# Reading a minibinder's interface with a LisH family protein

Our starting design is a 64-residue minibinder with three helices. Its target is a putative transcription factor interactor and regulator of the LisH family, from Medicago truncatula.

Target: MANNNSKEHVIFSVLQYLDDAGLKETVHTIERESGLYFDKEYFEDMILKGMWDEAEKYLSGFTKVEDNSHSTKIFFELRKQKYLEALVSNDRAKASNILMTDLIIFRSKSEALFKDLTHLLTIDNIRDHSLLSTYQDANSGRKNVMDEIKKVIKKNPKLDGKLNFPAIESQRLRRLLSERFHTYFLNLS

Starting binder: SEEEIRRELARIRRRIVRLASSGSDSNEEELRRAANEFINLLTGGSDSSSSFISISSWSDVFDD

Co-folded model of the target and the binder:
């Protein structure tokens, strides 16, 4: 039953109410914890701003890295860009940690890829290396990540069906609460 | 042996994480050496100049 959850309808009504009230951080937290609505524009904004940990935390409310090839690709793109930005800023300690804790999982899919990622740690002047010859700056790298992720979001079975907010009347939450209070009052008889 | 290589890769990985977590800038050369050691075990000691994947196609390895 596609609409068997009155709880889901209440959650969507709460999301709409809080968004109308301007409580954006709370809205996105409920989106992540409920897994009911993936705000694609919010996710893309975090990517463009380089908020890699926040973007990954949000995505993790909907899918895991091993769920399917599309999810694997999205997690890789986030972690790869975080790694490249650490390398370009000469923070080799941060880059090494990202590689060996976050990117290591991708080695089983391609040892050649992981070898190339690891090789970047061994280079003194990272900007001159051929692997990065097409890398211009963080902003262009982030745009490329967003473009790659856009190709797979709608195809992802863990995200498909969660990209559209259902049509909900204005003030639905207020109306539903009124109805429950009226019902409660009648039952006190 | 394959099992010995896996154990050694795990040892080097743990060492890299430990060095990265210490926050000392003096660890830069040690991190570079550990990364080289890790690569050498992955490739069996051979240079792999022909296997570089461009950044624009990295995530294509996960395509179905």
């Amino acid at each position: 039953m596609a609409n068997n959850n009155s709880k889901e309808h209440v959650i969507f009504s709460v999301l709409q109410y809080l968004d109308d009230a301007g409580l954006k951080e709370t809205v996105h937290t409920i989106e992540r914890e409920s897994g009911l609505y993936f705000d694609k524009e919010y996710f893309e904004d975090m990517i463009l701003k380089g908020m890699w940990d926040e973007a990954e935390k949000y995505l993790s409310g909907f899918t895991k890295v091993e769920d399917n090839s599309h999810s694997t690709k999205i997690f890789f793109e986030l972690r790869k860009q975080k790694y490249l930005e650490a390398l370009v800023s000469n923070d080799r300690a941060k880059a090494s940690n990202i590689l060996m804790t976050d990117l290591i999982i991708f080695r089983s899919k391609s040892e050649a890829l992981f070898k190339d990622l690891t090789h970047l740690l061994t280079i003194d002047n990272i900007r001159d290396h051929s692997l990065l010859s097409t890398y211009q700056d963080a902003n262009s790298g982030r745009k490329n990540v967003m473009d790659e992720i856009k190709k797979v979001i709608k195809k992802n079975p863990k995200l498909d069906g969660k990209l559209n907010f259902p049509a909900i009347e204005s003030q639905r939450l207020r109306r539903l609460l009124s109805e429950r209070f009226h019902t409660y009052f009648l039952n006190l008889s | 042996s394959e099992e010995e290589i896996r154990r050694e890769l795990a040892r080097i990985r743990r060492r890299i994480v430990r060095l990265a977590s210490s926050g000392s800038d003096s660890n830069e050369e040690e991190l570079r050496r550990a990364a080289n050691e890790f690569i050498n075990l992955l490739t069996g000691g051979s240079d792999s100049s022909s296997s570089f994947i461009s950044i624009s196609s990295w995530s294509d390895v996960f395509d179905d």

The binder's first two helices lie along the target's surface from R92 to D124. A loop follows, and the third helix sets W58 and F62 against the target's F76 and L113. Residues numbered up to 64 here are the binder's, and higher numbers are the target's. All structures and shifts in binding are computed, with none confirmed by measurement.

## 1. V17A

Before V17A goes on the order sheet, does it hurt binding? Yes, predicted binding suffers badly. V17, in helix 1, only grazes the target's N97, M100 and T101, yet the alanine mutant cannot be placed with confidence. Such light contact hardly explains the loss; perhaps valine also supports the binder's fold.

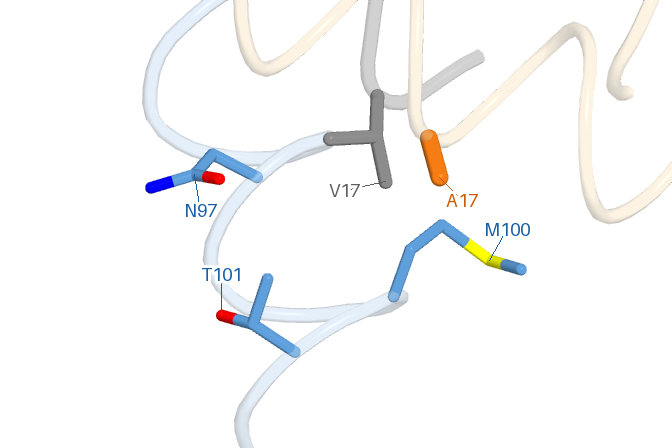
V17A near the target's N97, M100 and T101, with the old side chain gray, the new one orange and target residues blue. Each close-up shows one of several predicted models, with close polar atoms joined by dashes; a bond that most other predictions lack is treated as absent in the text.

## 2. S51R

If S51R were built, would it beat the running best? Probably not; they are predicted to be even. The loop serine brushes the target's K115 and D116. Arginine brushes only D116 and forms no salt bridge, so its charge apparently adds little. We keep serine.

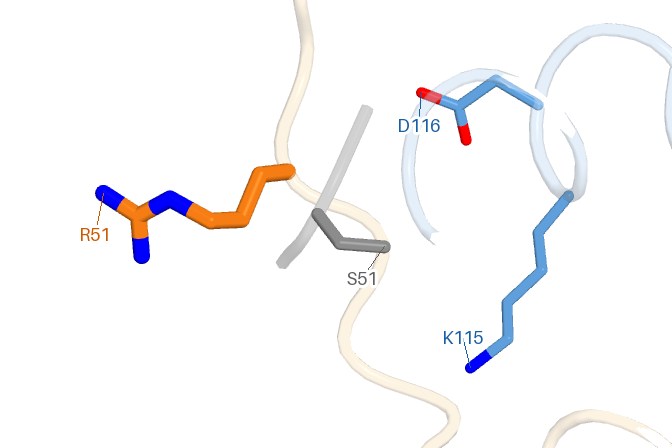
S51R beside the target's K115 and D116.

## 3. L31Q

Is binding impaired by L31Q? Yes, severely, according to the prediction. L31, in helix 2, rests against the target's A93, and with glutamine no reliable binding arrangement emerges. A polar amide is probably a poor substitute at this hydrophobic contact.

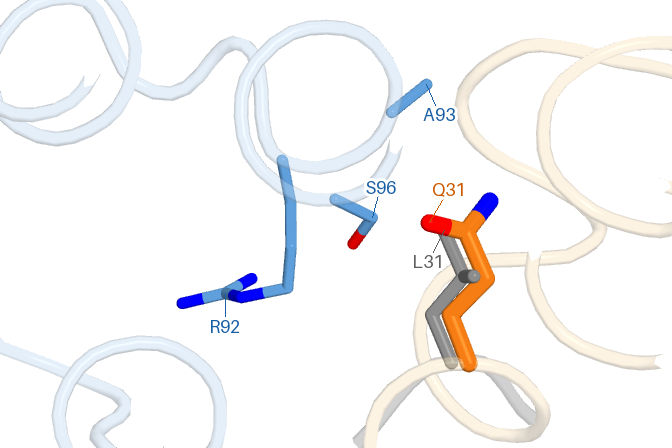
L31Q, laid onto the earlier design's pose, with the target's R92, A93 and S96.

## 4. R32K

May I ask whether R32K is bad news for binding? No, it is predicted to be good news. R32, in helix 2, touches the target's T122 and forms a salt bridge with D124, close to the like-charged R92. Lysine preserves all this and also nestles against R92, so its slimmer tip may fit better. R32K joins the running best.

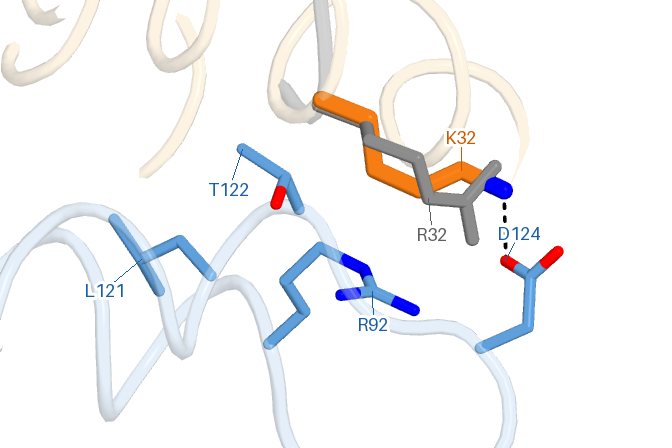
R32K among the target's R92, L121, T122 and D124.

## 5. E28R

With E28R, is binding tightened or loosened? Seemingly neither, in the model. Helix 2 trades a salt bridge with the target's R92 for a like-charge encounter, though position 28 still leans on that residue. The bridge is apparently dispensable, or new contacts from the binder's F52 compensate. E28 stays.

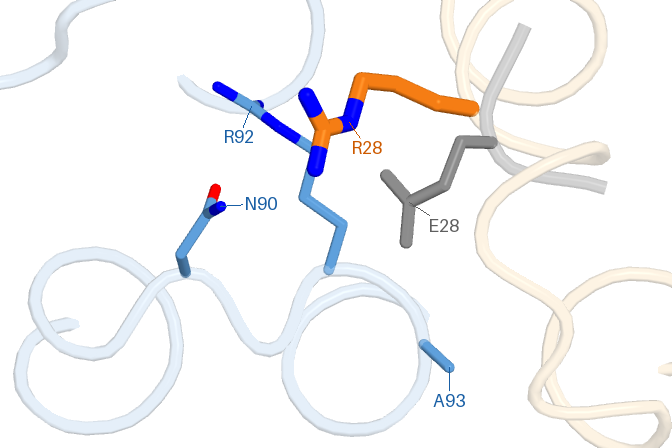
E28R near the target's N90, R92 and A93.

## 6. R13A

Before we order R13A, will it hurt binding? Yes, a large loss is predicted. R13 reaches from helix 1 to lie against the target's M100 and I104 and hydrogen-bond to the M100 backbone. Alanine has neither the reach nor the charge, and the mutant finds no convincing placement.

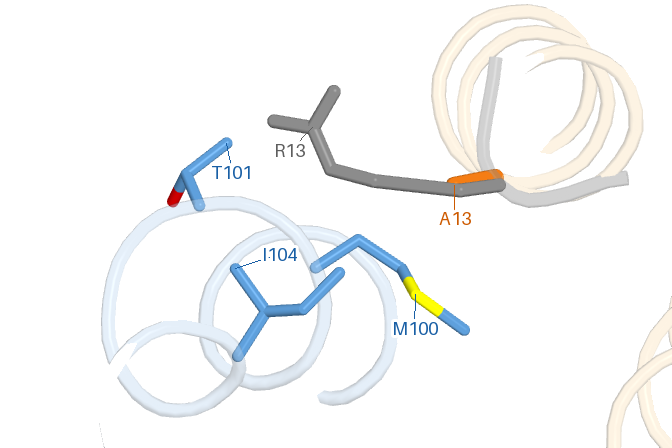
R13A with the target's M100, T101 and I104.

## 7. F38Y

Would an F38Y mutant outdo the running best? Most likely, yes: predicted binding improves. The ring in helix 2 still sits against the target's M100 and F114, while the new hydroxyl hydrogen-bonds to R107. Adding a polar partner without giving up hydrophobic contact plausibly explains the gain. We carry F38Y forward alongside R32K.

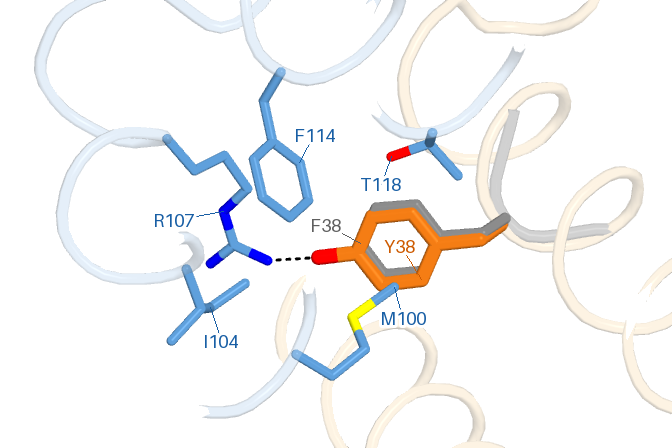
F38Y among the target's M100, I104, R107, F114 and T118.

## 8. F52W

Does F52W impair binding? No, binding is expected to be preserved. In the loop, F52 lies against the target's D116, H119 and L131. Tryptophan extends to H129 as well, and the binder's D47 gains a salt bridge with the target's K115. These extra contacts bring no clear benefit, so phenylalanine remains.

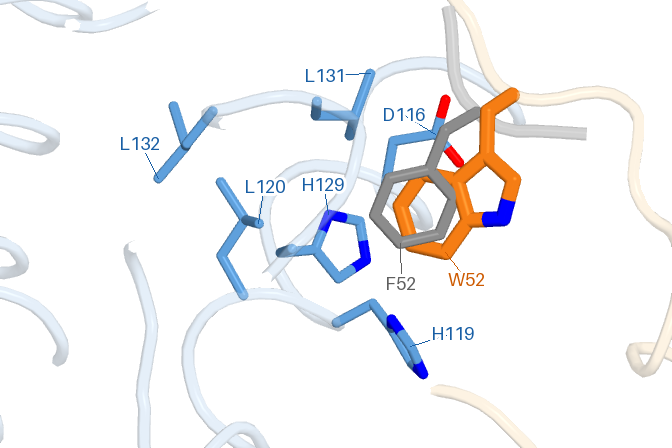
F52W with the target's D116, H119, L120, H129, L131 and L132.

## 9. R13F

Would you call R13F bad news for binding? Yes, the prediction is very bad news. In place of arginine's contacts with the target's M100 and I104, we get a complex too uncertain to interpret. A rigid, uncharged ring offers bulk, but evidently cannot stand in for a flexible, charged chain.

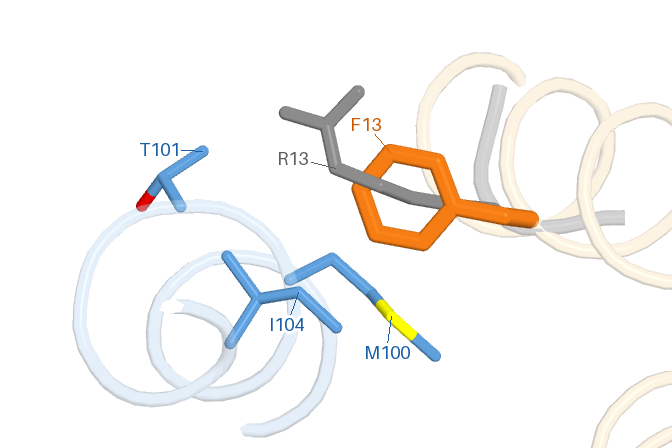
R13F with the target's M100, T101 and I104.

## 10. A20H

Does A20H tighten binding or loosen it? It loosens it greatly, by the look of the model. Like alanine, histidine at this helix 1 position meets the target's A93 and N97, and some contacts even appear elsewhere. The contacts alone don't explain the loss, but a larger, polar side chain may be hard to accommodate here.

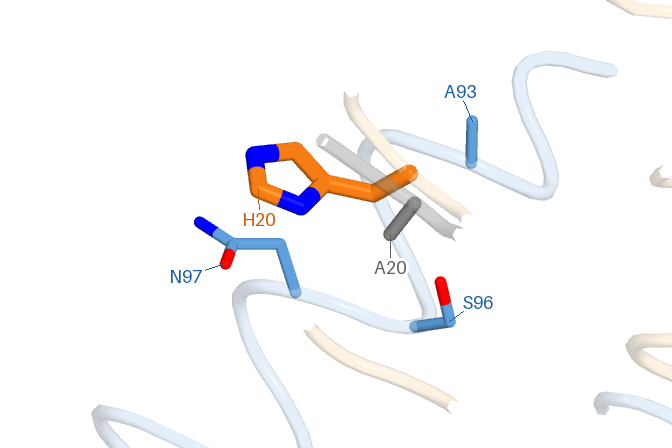
A20H facing the target's A93, S96 and N97.

## 11. I55M

Before I55M is sent for synthesis, does it hurt binding? No, it is predicted to help. In helix 3, isoleucine touches the target's L131 and L132, whereas methionine reaches Y135 instead. The gain comes despite the binder's D60 losing its salt bridge with the target's K73. A flexible, sulfur-containing chain may suit the aromatic ring. I55M enters the running best.

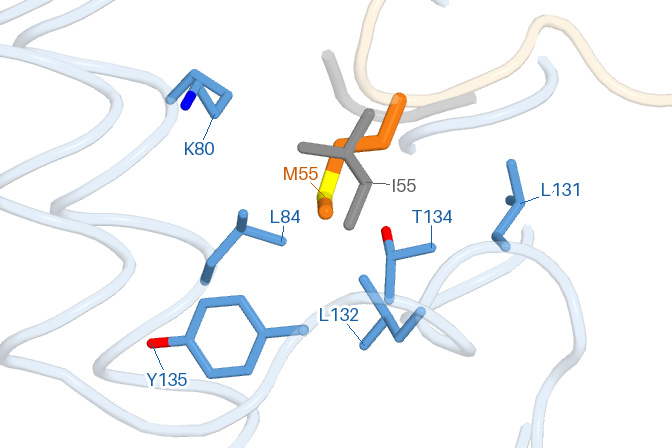
I55M with the target's K80, L84, L131, L132, T134 and Y135.

## 12. R13M

Suppose we built R13M: would it beat the running best? Probably not; it is predicted to fall far short. Methionine still lies against the target's M100 and I104, but lacks arginine's charge and backbone hydrogen bond. Covering that surface is apparently not enough.

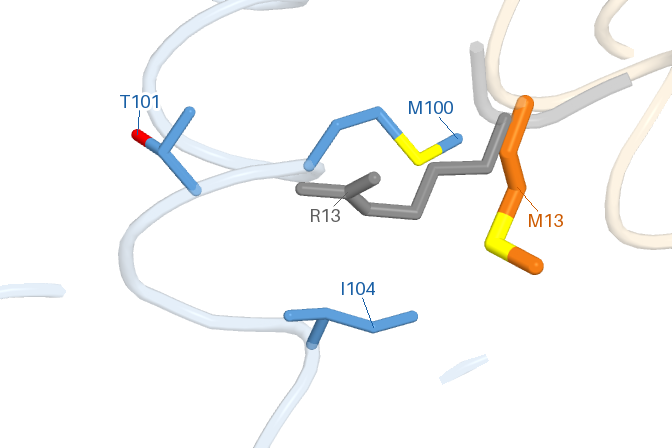
R13M with the target's M100, T101 and I104.

## 13. L9N

Is binding impaired by L9N? Yes, the computed binding is weaker. Both side chains, in helix 1, only skim the target's R107, though the binder's L42 loses contact with the target's E111. The cause may be indirect, since asparagine is less hydrophobic than leucine and less suited to a helix.

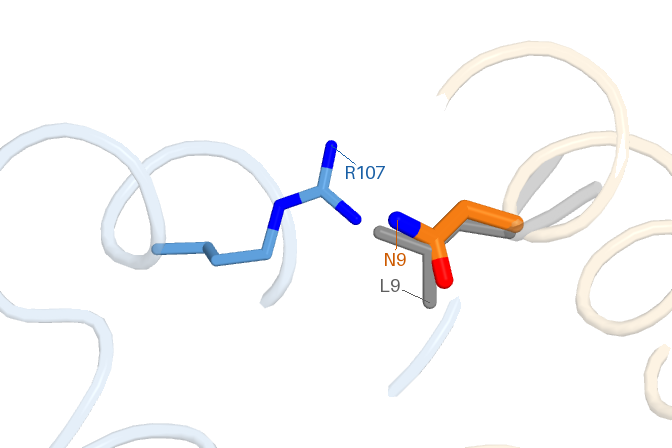
L9N near the target's R107.

## 14. R13K

And R13K, is that bad news for binding? Neither good nor bad, says the prediction. Lysine keeps the contacts with the target's M100 and I104 but loses the backbone hydrogen bond. Since alanine, phenylalanine and methionine all fare far worse, a long, positively charged chain seems to matter more than that particular bond. Arginine stays.

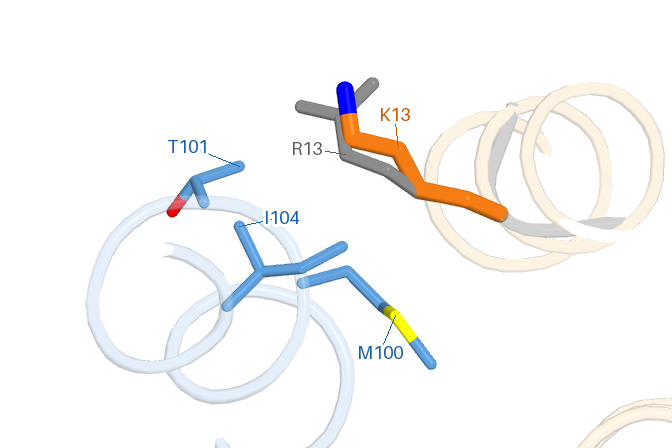
R13K with the target's M100, T101 and I104.

## 15. K32E

With K32E, does the grip tighten or loosen? It loosens sharply in the model. Glutamate still touches the target's T122, but loses contact with R92 and replaces the salt bridge to D124 with a like-charge pairing. Both lysine and arginine make that bridge, which suggests D124 dictates the charge needed here.

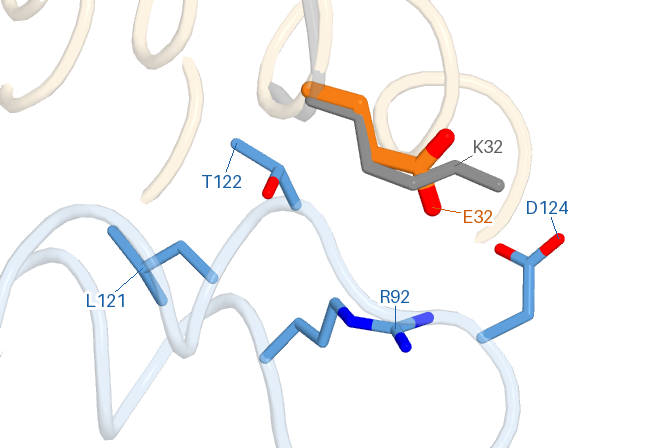
K32E among the target's R92, L121, T122 and D124.

## 16. A20Q

Before A20Q goes on an order, does it hurt binding? Yes, predicted binding suffers heavily. Alanine fits against the target's A93 and N97, while glutamine leaves the binder without a dependable placement. Together with histidine, this points to little room for large polar side chains at position 20.

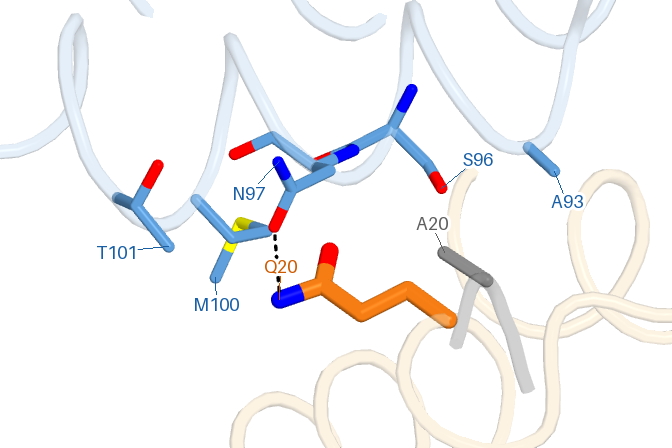
A20Q with the target's A93, S96, N97, M100 and T101.

## What the target wants

The best design overall is R32K/F38Y/I55M, with a confidently modelled interface and far better predicted binding than the start.

Final binder: SEEEIRRELARIRRRIVRLASSGSDSNEEELKRAANEYINLLTGGSDSSSSFISMSSWSDVFDD

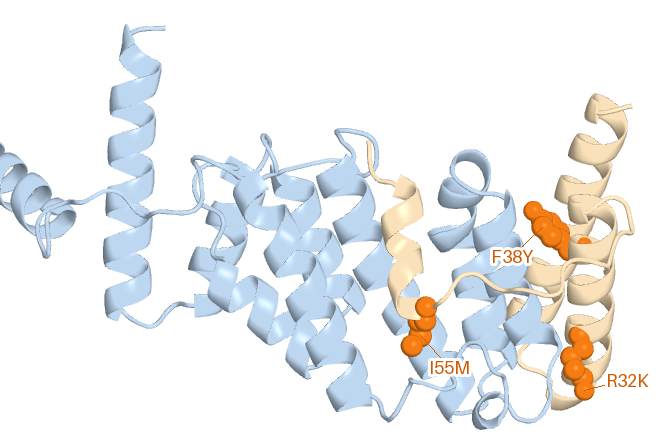
The whole final complex, with the target pale blue, the binder pale orange and side chains that differ from the start as orange spheres.

Along the binder's first two helices, the predictions favor arginine or lysine at 13, over the target's M100 and I104, and small alanine at 20, facing A93 and N97. They favor hydrophobic side chains at 9, 17 and 31, lysine at 32 to pair with the target's D124, and tyrosine at 38 to reach its R107.

In helix 3 they favor methionine at 55, against the target's Y135. The binder's aromatic W58 and F62 make broad contact around the target's F76 and L113, although neither is varied here. Positions 28, 51 and 52 tolerate the changes tried.

The predictions argue against an uncharged residue at 13, shrinking 17, a large polar residue at 20, an amide at 9 or 31, and a negative charge at 32.